The target is the transcription elongation factor GreA/GreB C-terminal domain-containing protein from Planctomycetota.

Target sequence: MIKCANKPSVIKRPPILSEMDYYRLLSTIQHEKQRGTTSRRRLSRFRHLLKDVHMYPIRWFPVDVVSMNSVFELTVSGDALYIVRLVYPHEANFKERKLSVLSSLGMRLFGRRTGDSLRCGQLRIGKILYQPELYDQFDL

Starting minibinder sequence: MTLLQKALKFLNGLSDKKLVRVWNRVMNVKQGIPARGLGMSADKVKAELAKFTDSELVLFRLLYRIFKNDPEAADDDGDDDDDDDDDD

The two are predicted to dock like this:
Amino acid sequence: MIKCANKPSVIKRPPILSEMDYYRLLSTIQHEKQRGTTSRRRLSRFRHLLKDVHMYPIRWFPVDVVSMNSVFELTVSGDALYIVRLVYPHEANFKERKLSVLSSLGMRLFGRRTGDSLRCGQLRIGKILYQPELYDQFDL
Amino acid sequence: MTLLQKALKFLNGLSDKKLVRVWNRVMNVKQGIPARGLGMSADKVKAELAKFTDSELVLFRLLYRIFKNDPEAADDDGDDDDDDDDDD
């Protein structure tokens, strides 16, 4: 496990998720469990993460959040900037930079906000370039 | 060294067994695909990596470095090997 710098812990905010995506993710966990395509340990970790989310109705959803199907900037190791999309597992694709929410990277990014620094500064979230909640587009 | 030069040096320095292990780790990190049972040979991995752009190769190595010792990222890899130290 990579340990953070010697600075005191910052108070972590719960990840932010829409009510609709919360229930869609619960359904996704059940589907992945039945298919056996995702390990039980990974599904259990994600279920625990969902217990601590701060749910918003879509109408009040913050514009600076990495939501499901959002497109956002990600700085990796302080040097390399990528434009990535957070997706449900069946849509994941490395070359298209479609990052599964059930991946180790995706689990750390979902519900986070512009400017958040993760993994001791190895990952930083930049601008949210597209967010379905702003455009009411949930079946893309 | 540029990030691309570091990525190429890292990948070219891997044995076939380690290359498959690195591939599986990164696919688990990015896509959530379980490492075991993927059926990827070293030759198939090399063929896939040959299709990667320079930017994708850089990302591939960076994700490996960030998550290589992460217990959550290793849940599908039964063979942890941390003797790869090509930092800097």

All structures and binding effects described here are computed predictions, not measurements.

## Variant 1: positions 53 and 56

The binder's threonine 53 changes to isoleucine and its glutamate 56 to methionine. Thr53, in a loop, only grazes the target's Lys95, while Glu56, in helix 4, packs against that lysine and forms a salt bridge with it.

Should these mutations be adopted, the target is predicted to be held far more weakly, so the starting design remains the running best. No reliable pose emerges. Losing the salt bridge is a plausible cause, although the two mutations cannot be judged separately.

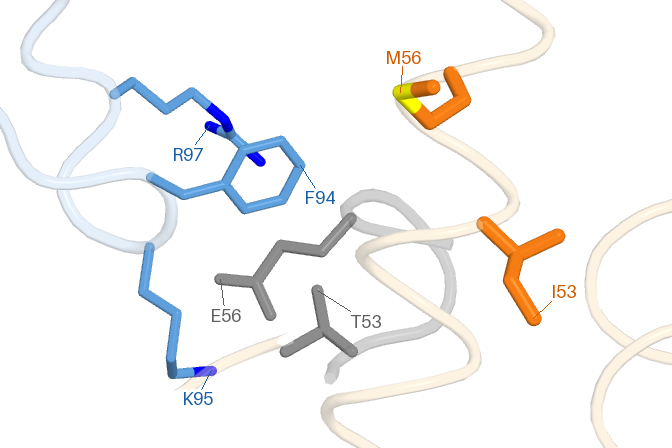
Threonine 53 to isoleucine and glutamate 56 to methionine near the target's Phe94, Lys95 and Arg97, with old side chains gray, new ones orange and target residues blue. The close-ups each come from a single predicted structure, whose polar contacts are dashed; the text counts only contacts that most of the models share.

## Variant 2: position 59

Leucine 59, in the binder's helix 4, becomes glutamine. The leucine packs against the target's Tyr82 and Phe94, and its backbone hydrogen-bonds to Tyr82.

This variant is predicted to engage the target far less strongly than the running best, and it is dropped. Its placement on the target is uncertain, but a polar amide is probably a poor substitute for hydrocarbon against these aromatic rings.

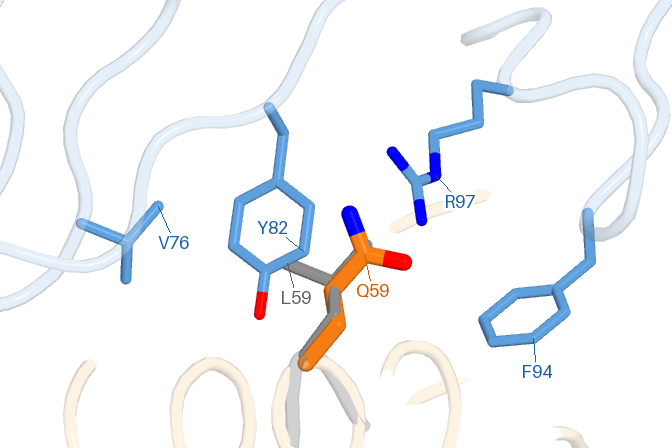
Leucine 59 to glutamine, with the target's Val76, Tyr82, Phe94 and Arg97.

## Variant 3: position 52

Phenylalanine 52, a binder loop residue resting on the target's Phe94, becomes tryptophan.

Engineered into the running best, the mutation leaves predicted binding about the same and is not kept. Trp52 retains Phe94 and also reaches the target's Lys95, while the binder's Ile66 gains packing on the target's Arg119. The smaller ring apparently supplies the useful contact already.

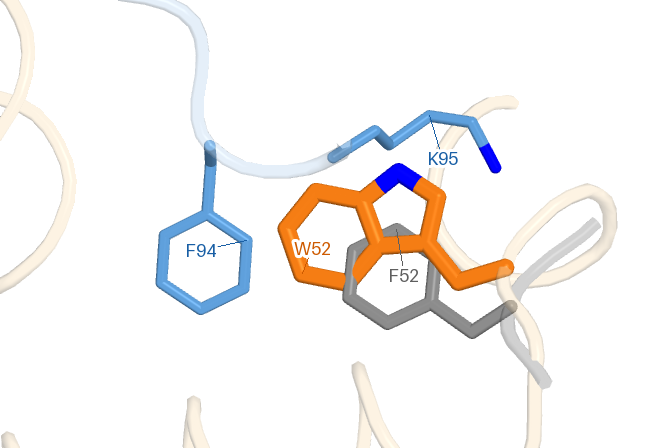
Phenylalanine 52 to tryptophan beside the target's Phe94 and Lys95.

## Variant 4: position 31

Glutamine 31, in the binder's helix 2, becomes histidine. The glutamine packs against the target's Ala92.

Compared with the running best, the variant comes out roughly equivalent in the model and is set aside. His31 packs on the target's Ala92, Asn93 and Phe94 and hydrogen-bonds to the Phe94 backbone. Elsewhere, the binder's Ile66 gains contact with the target's Arg119, and its Glu72 loses a backbone hydrogen bond to the target's Arg45. The gains and the loss may cancel.

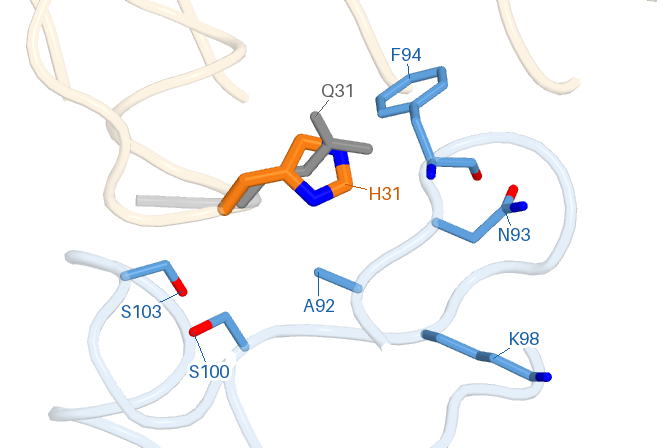
Glutamine 31 to histidine, with target residues including Ala92, Asn93 and Phe94.

## Variant 5: positions 28 and 55

The binder's asparagine 28 becomes tyrosine and its serine 55 becomes phenylalanine. Asn28, in helix 2, hydrogen-bonds to the target's Arg42, and the backbone of Ser55, in helix 4, bonds to the target's Tyr82.

With the running best as the baseline, the pair sharply lowers predicted affinity and is discarded. The model finds no convincing arrangement for the complex. Either bulky ring might crowd a site that held a small polar residue.

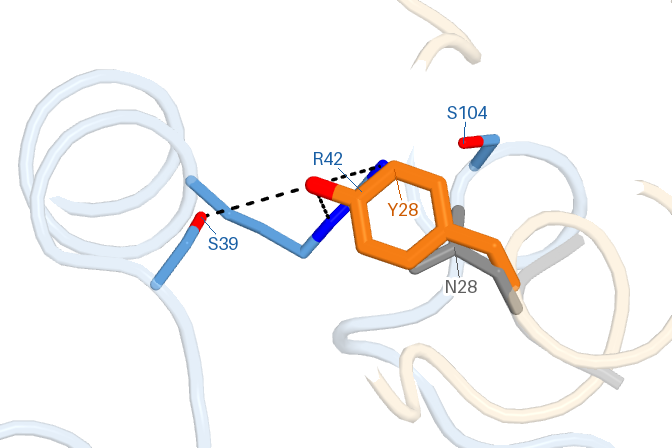
Asparagine 28 to tyrosine near the target's Ser39, Arg42 and Ser104.

## Variant 6: positions 59 and 75

The binder's leucine 59 becomes tyrosine and its aspartate 75 becomes phenylalanine. Leu59 lies against the target's Tyr82 and Phe94, while Asp75, in the acidic tail, forms a salt bridge with the target's Arg42.

With both mutations, the target is expected to be held more weakly, so the running best stands. Tyr59 keeps the leucine's contacts, but Phe75 only brushes the target's Arg41. The binder's Asp76 takes over the Arg42 bridge, and its Glu72 loses the bond to the target's Arg45. The cost could come from extra bulk at 59 or the lost charge at 75.

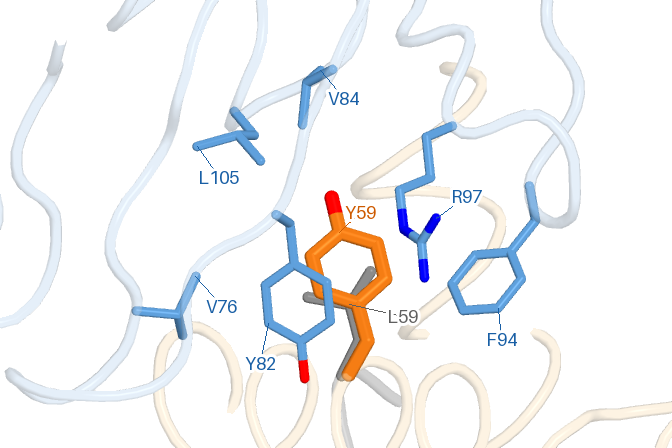
Leucine 59 to tyrosine among target residues including Tyr82, Phe94 and Arg97.

## Variant 7: position 74

Alanine 74, in the binder's tail, becomes glycine. The alanine has no lasting contact with the target.

The glycine variant is predicted to engage the target more strongly and becomes the running best. Gly74 itself only skims the target's Ser39 and Arg41. The binder's Asn28 gains a hydrogen bond to the backbone of the target's Ser104, and its Lys30 packs on Ser39, though Glu72 loses its bond to the target's Arg45. Glycine allows more backbone conformations, so it may help indirectly by letting nearby segments settle.

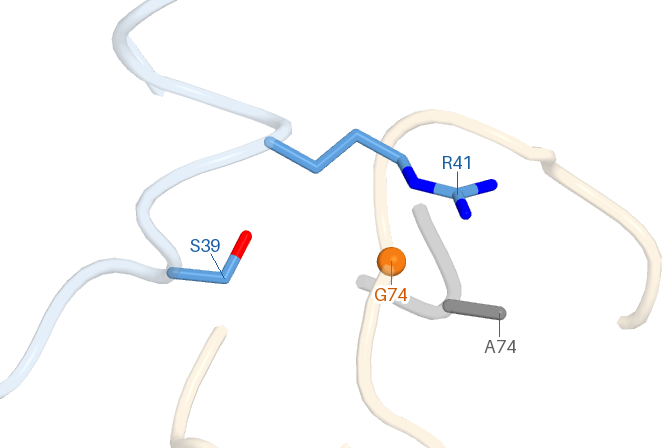
Alanine 74 to glycine near the target's Ser39 and Arg41.

## Variant 8: positions 31 and 56

The binder's glutamine 31 becomes tyrosine and its glutamate 56 becomes aspartate. In the running best, Gln31 has no steady partner, while Glu56 still pairs with the target's Lys95.

Together, the mutations greatly tighten predicted binding, and both join Gly74 in the running best. The binder shifts on the target. Tyr31 packs against the target's Phe94, Arg97, Lys98 and Leu99, hydrogen-bonds to the backbone at Arg97 and Lys98, and makes a backbone-to-backbone bond with Ser100. Asp56 packs on Phe94 and now forms its salt bridge with Arg97.

A large ring that can also hydrogen-bond seems suited to this stretch of the target, and the shorter acid preserves the negative charge. Neither mutation can be credited alone.

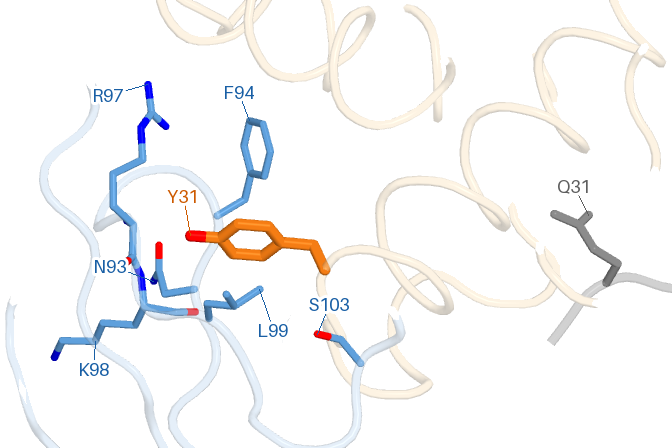
Glutamine 31 to tyrosine, with target residues including Phe94, Arg97, Lys98 and Leu99.

## Variant 9: positions 30 and 62

The binder's lysine 30 becomes glutamate and its leucine 62 becomes methionine. Lys30, in helix 2, bonds through its backbone to the target's Ser103 and Leu105. Leu62, in helix 4, packs on the target's Val76 and Ser77.

The model rates this variant level with the running best, and it is not adopted. Both new residues keep the old contacts. The charge reversal is probably tolerated because position 30 is using only its backbone here, while methionine offers packing much like leucine's.

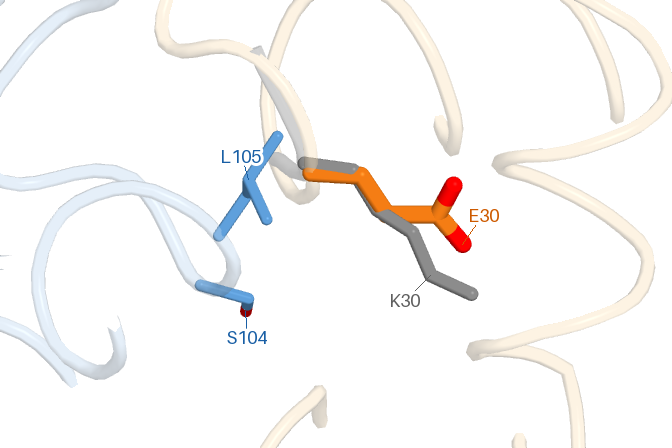
Lysine 30 to glutamate beside the target's Ser104 and Leu105.

## Variant 10: position 66

Isoleucine 66, in the binder's helix 4, becomes valine. The isoleucine packs against the target's Gln122.

Against the running best, the mutation keeps predicted affinity near baseline and is left out. Val66 packs on the target's Arg119 and Leu123 instead, with a backbone hydrogen bond to Arg119, and the binder's Asp75 loses contact with the target's Arg41. The exchange of neighbors suggests that the site does not demand an exact fit.

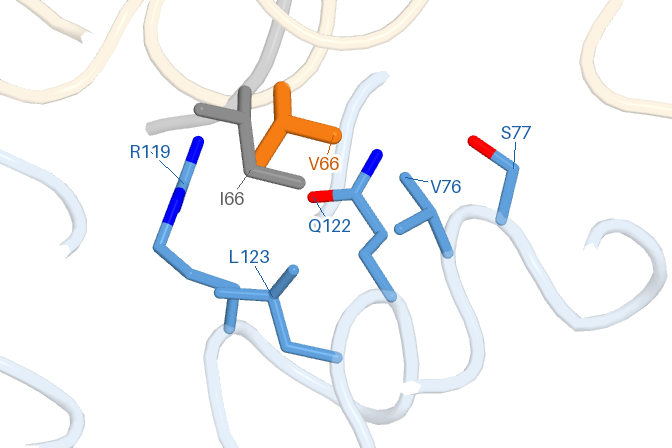
Isoleucine 66 to valine, with target residues including Arg119, Gln122 and Leu123.

## Variant 11: positions 73 and 76

In the binder's tail, alanine 73 becomes leucine and aspartate 76 becomes glutamate. Ala73 lightly touches the target's Arg45 and Arg108, and Asp76 forms a salt bridge with the target's Arg42.

Should the pair be adopted, the target is expected to be held about as tightly, so the running best is unchanged. Leu73 still makes only glancing contacts, and Glu76 bridges to Arg45 instead. The binder's Tyr31 loses its hydrogen bond to the target's Arg97, and its Asp75 leaves the target's Arg41. For this probably flexible tail, one arginine may serve as well as another.

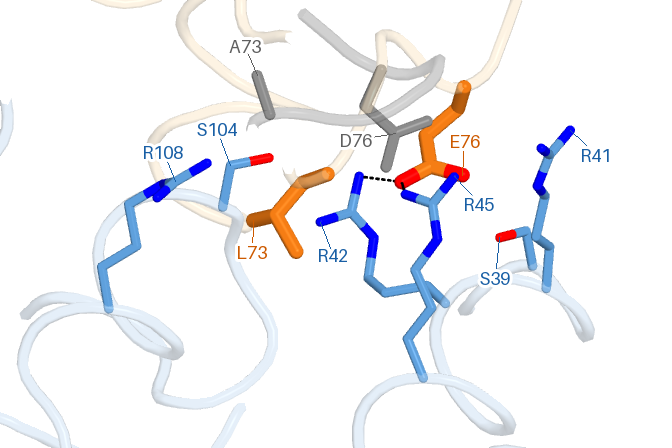
Alanine 73 to leucine and aspartate 76 to glutamate near the target's Arg42, Arg45 and Arg108.

## Variant 12: position 56

The binder's aspartate 56 becomes arginine. The aspartate packs on the target's Phe94 and forms a salt bridge with its Arg97.

The arginine variant is predicted to engage the target far less strongly than the running best and is rejected. It yields no dependable pose. A long, positive side chain would likely be repelled by the target's Lys95 and Arg97, which fits the earlier decline when methionine, alongside another mutation, replaced the acid here.

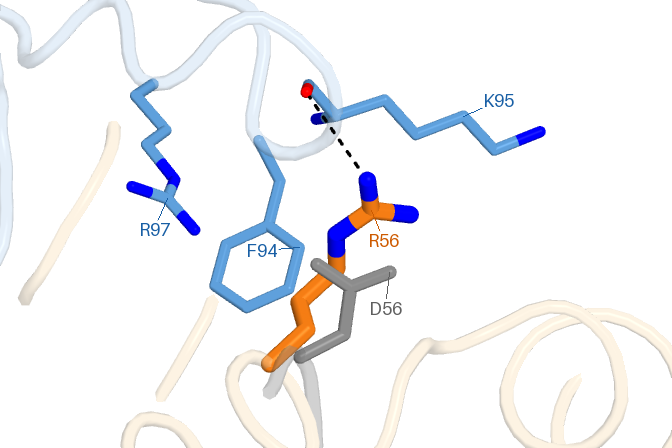
Aspartate 56 to arginine beside the target's Phe94, Lys95 and Arg97.

## Variant 13: position 30

The binder's lysine 30 becomes tryptophan. The lysine contributes only backbone hydrogen bonds, to the target's Ser103 and Leu105.

Introduced into the running best, the mutation tightens predicted binding and is carried forward. The pose shifts again, and Trp30 packs against the target's Val84, Phe94, Arg97, Lys98, Leu99 and Leu105. It hydrogen-bonds to the target's backbone at Asn93 and Lys98, while its own backbone bonds to Ser100 and Ser103. The binder's Asn28 gains bonds to the target's Ser104, Met27 leaves the target's Phe94, and Tyr31 loses its bond to the target's Arg97.

Trp30 takes over much of the surface that Tyr31 covered. Its broad indole ring probably fills this largely nonpolar site in a way that neither lysine nor glutamate could.

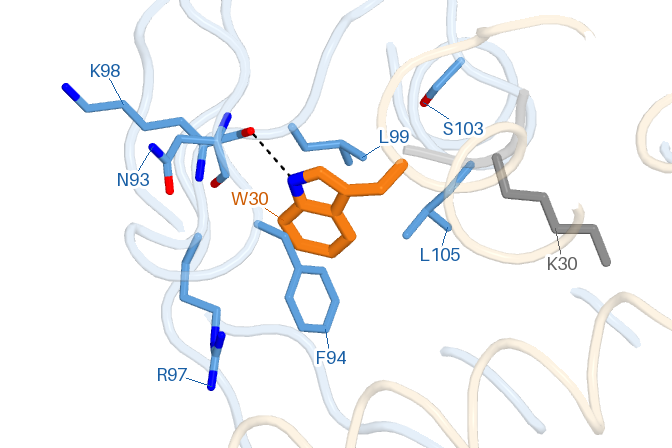
Lysine 30 to tryptophan among target residues including Phe94, Arg97, Lys98, Leu99 and Leu105.

## Variant 14: position 80

Aspartate 80, a binder tail residue in slight contact with the target's Arg41, becomes methionine.

The computed result is on a par with the running best, and the mutation is not retained. Met80 finds no steady partner, although the binder's Glu72 regains a backbone bond to the target's Arg45. Position 80 seems too peripheral to matter much.

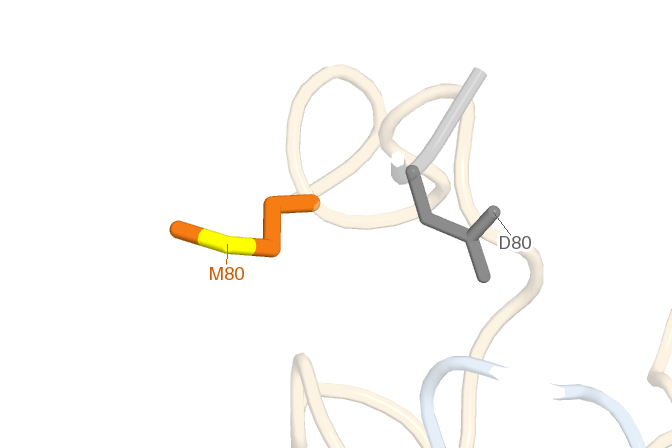
Aspartate 80 to methionine, with no target residue near enough to be drawn.

## Variant 15: position 29

Valine 29, in the binder's helix 2, becomes isoleucine. The valine's backbone hydrogen-bonds to the target's Ser103 and Leu105.

The mutation holds predicted affinity at about the level of the running best, which stays in place. Ile29 makes the same backbone bonds, and its extra carbon apparently finds nothing useful to touch.

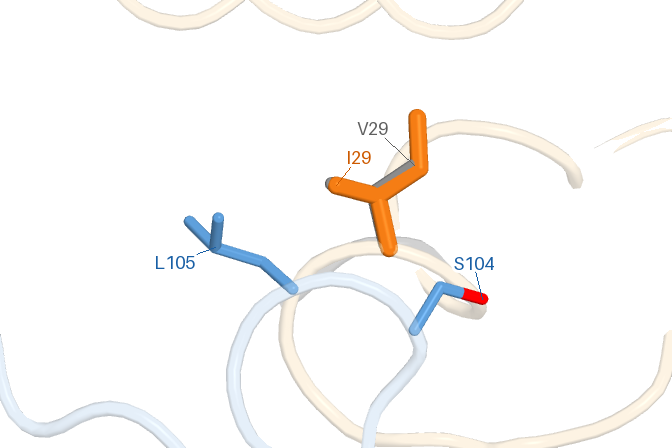
Valine 29 to isoleucine beside the target's Ser104 and Leu105.

## Variant 16: positions 55 and 59

The binder's serine 55 becomes glutamate and its leucine 59 becomes methionine. Both bond through their backbones to the target's Tyr82. Ser55 also hydrogen-bonds to the target's Arg97, and Leu59 packs on Tyr82, Phe94 and Arg97.

With this pair, the target is predicted to be held about equally tightly, and neither mutation is kept. Glu55 only grazes Tyr82 and Arg97, forming no salt bridge, while Met59 reproduces the leucine's contacts. Unlike glutamine or tyrosine, methionine is both nonpolar and close to leucine in size, which may explain why it is tolerated.

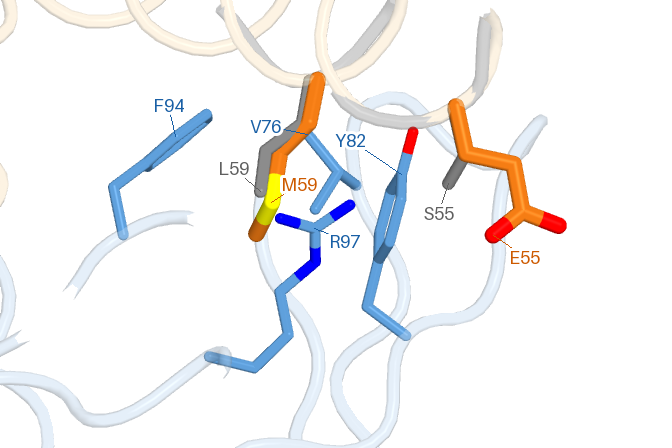
Serine 55 to glutamate and leucine 59 to methionine, with the target's Tyr82, Phe94 and Arg97.

## Variant 17: position 66

The binder's isoleucine 66 becomes glutamine. The isoleucine now packs on the target's Arg119, Gln122 and Leu123, with a backbone hydrogen bond to Arg119.

This variant is modelled to engage the target about as strongly as the running best and is passed over. Gln66 keeps the backbone bond and the Gln122 contact, trading the other packing for a hydrogen bond to the target's Ser77. Given the similar result with valine, this partly polar site seems to accept either kind of side chain.

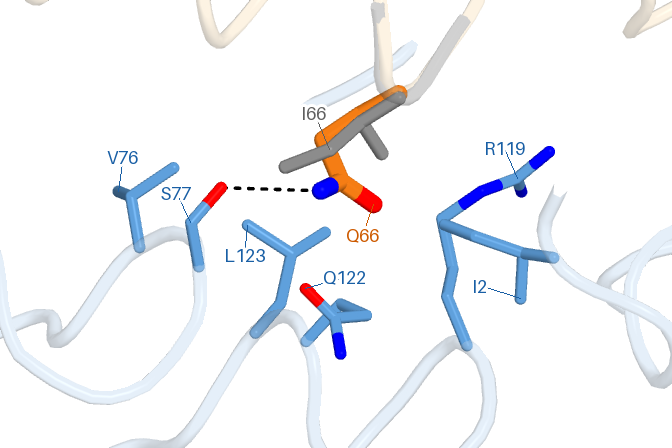
Isoleucine 66 to glutamine, with target residues including Ser77, Arg119, Gln122 and Leu123.

## Variant 18: position 80

The binder's aspartate 80, which just brushes the target's Arg41, becomes glutamine.

Built into the running best, the mutation roughly preserves predicted binding and is not adopted. Gln80 has no lasting target contact, while the binder's Glu72 gains a backbone bond to the target's Ser104. As with methionine, removing this one charge from a tail rich in aspartate appears to cost little.

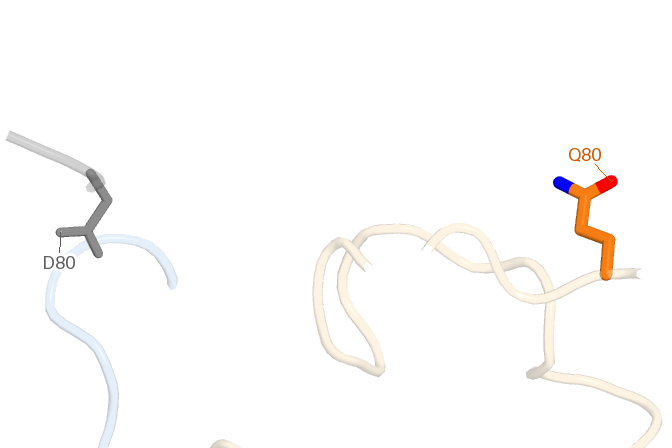
Aspartate 80 to glutamine, with no target residue close enough to appear.

## The final design

The best design overall is variant 13, which combines lysine 30 to tryptophan, glutamine 31 to tyrosine, glutamate 56 to aspartate and alanine 74 to glycine. It is predicted to bind far better than the starting design, and its interface is modelled with confidence.

Final sequence: MTLLQKALKFLNGLSDKKLVRVWNRVMNVWYGIPARGLGMSADKVKAELAKFTDSDLVLFRLLYRIFKNDPEAGDDDGDDDDDDDDDD

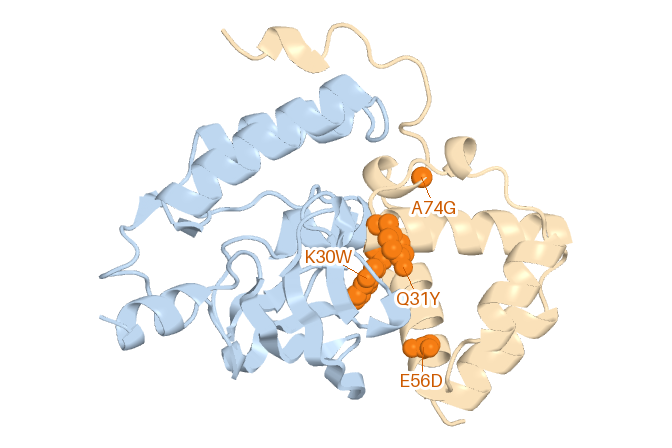
The final complex, with the target pale blue, the binder pale orange and the side chains that differ from the start shown as orange spheres.

## What this target wants from a binder

The predictions favor a binder that surrounds the target's Phe94 with aromatic and nonpolar side chains. Tryptophan at binder position 30 fills the site that extends to the target's Val84, Leu99 and Leu105, and Tyr31 ends up beside it on the target's Ala92, Asn93 and Phe94. Position 52 accepts phenylalanine or tryptophan, while position 59 favors a medium-sized nonpolar residue, leucine or methionine, against the target's Tyr82 and Phe94.

They also favor an acid at binder position 56, where the final aspartate bridges to both Lys95 and Arg97 of the target. Binder residues 28 to 30 add backbone hydrogen bonds along the target's Ser103 to Leu105. In the tail, glycine is preferred to alanine at 74, and Asp70 and Asp76 pair with the target's Arg108 and Arg42. The binder's Phe67 packs on the target's Leu105 and Leu123 but is never varied, so its importance is untested. The substitutions tried at binder positions 29, 62, 66, 73, 76 and 80 make little predicted difference.

The clearest things to avoid are a positive charge at binder position 56 and a polar side chain such as glutamine at 59. Methionine at 56 with isoleucine at 53, aromatic rings at 28 and 55, and aromatic rings at 59 and 75 are also disfavored in the predictions, though only as pairs.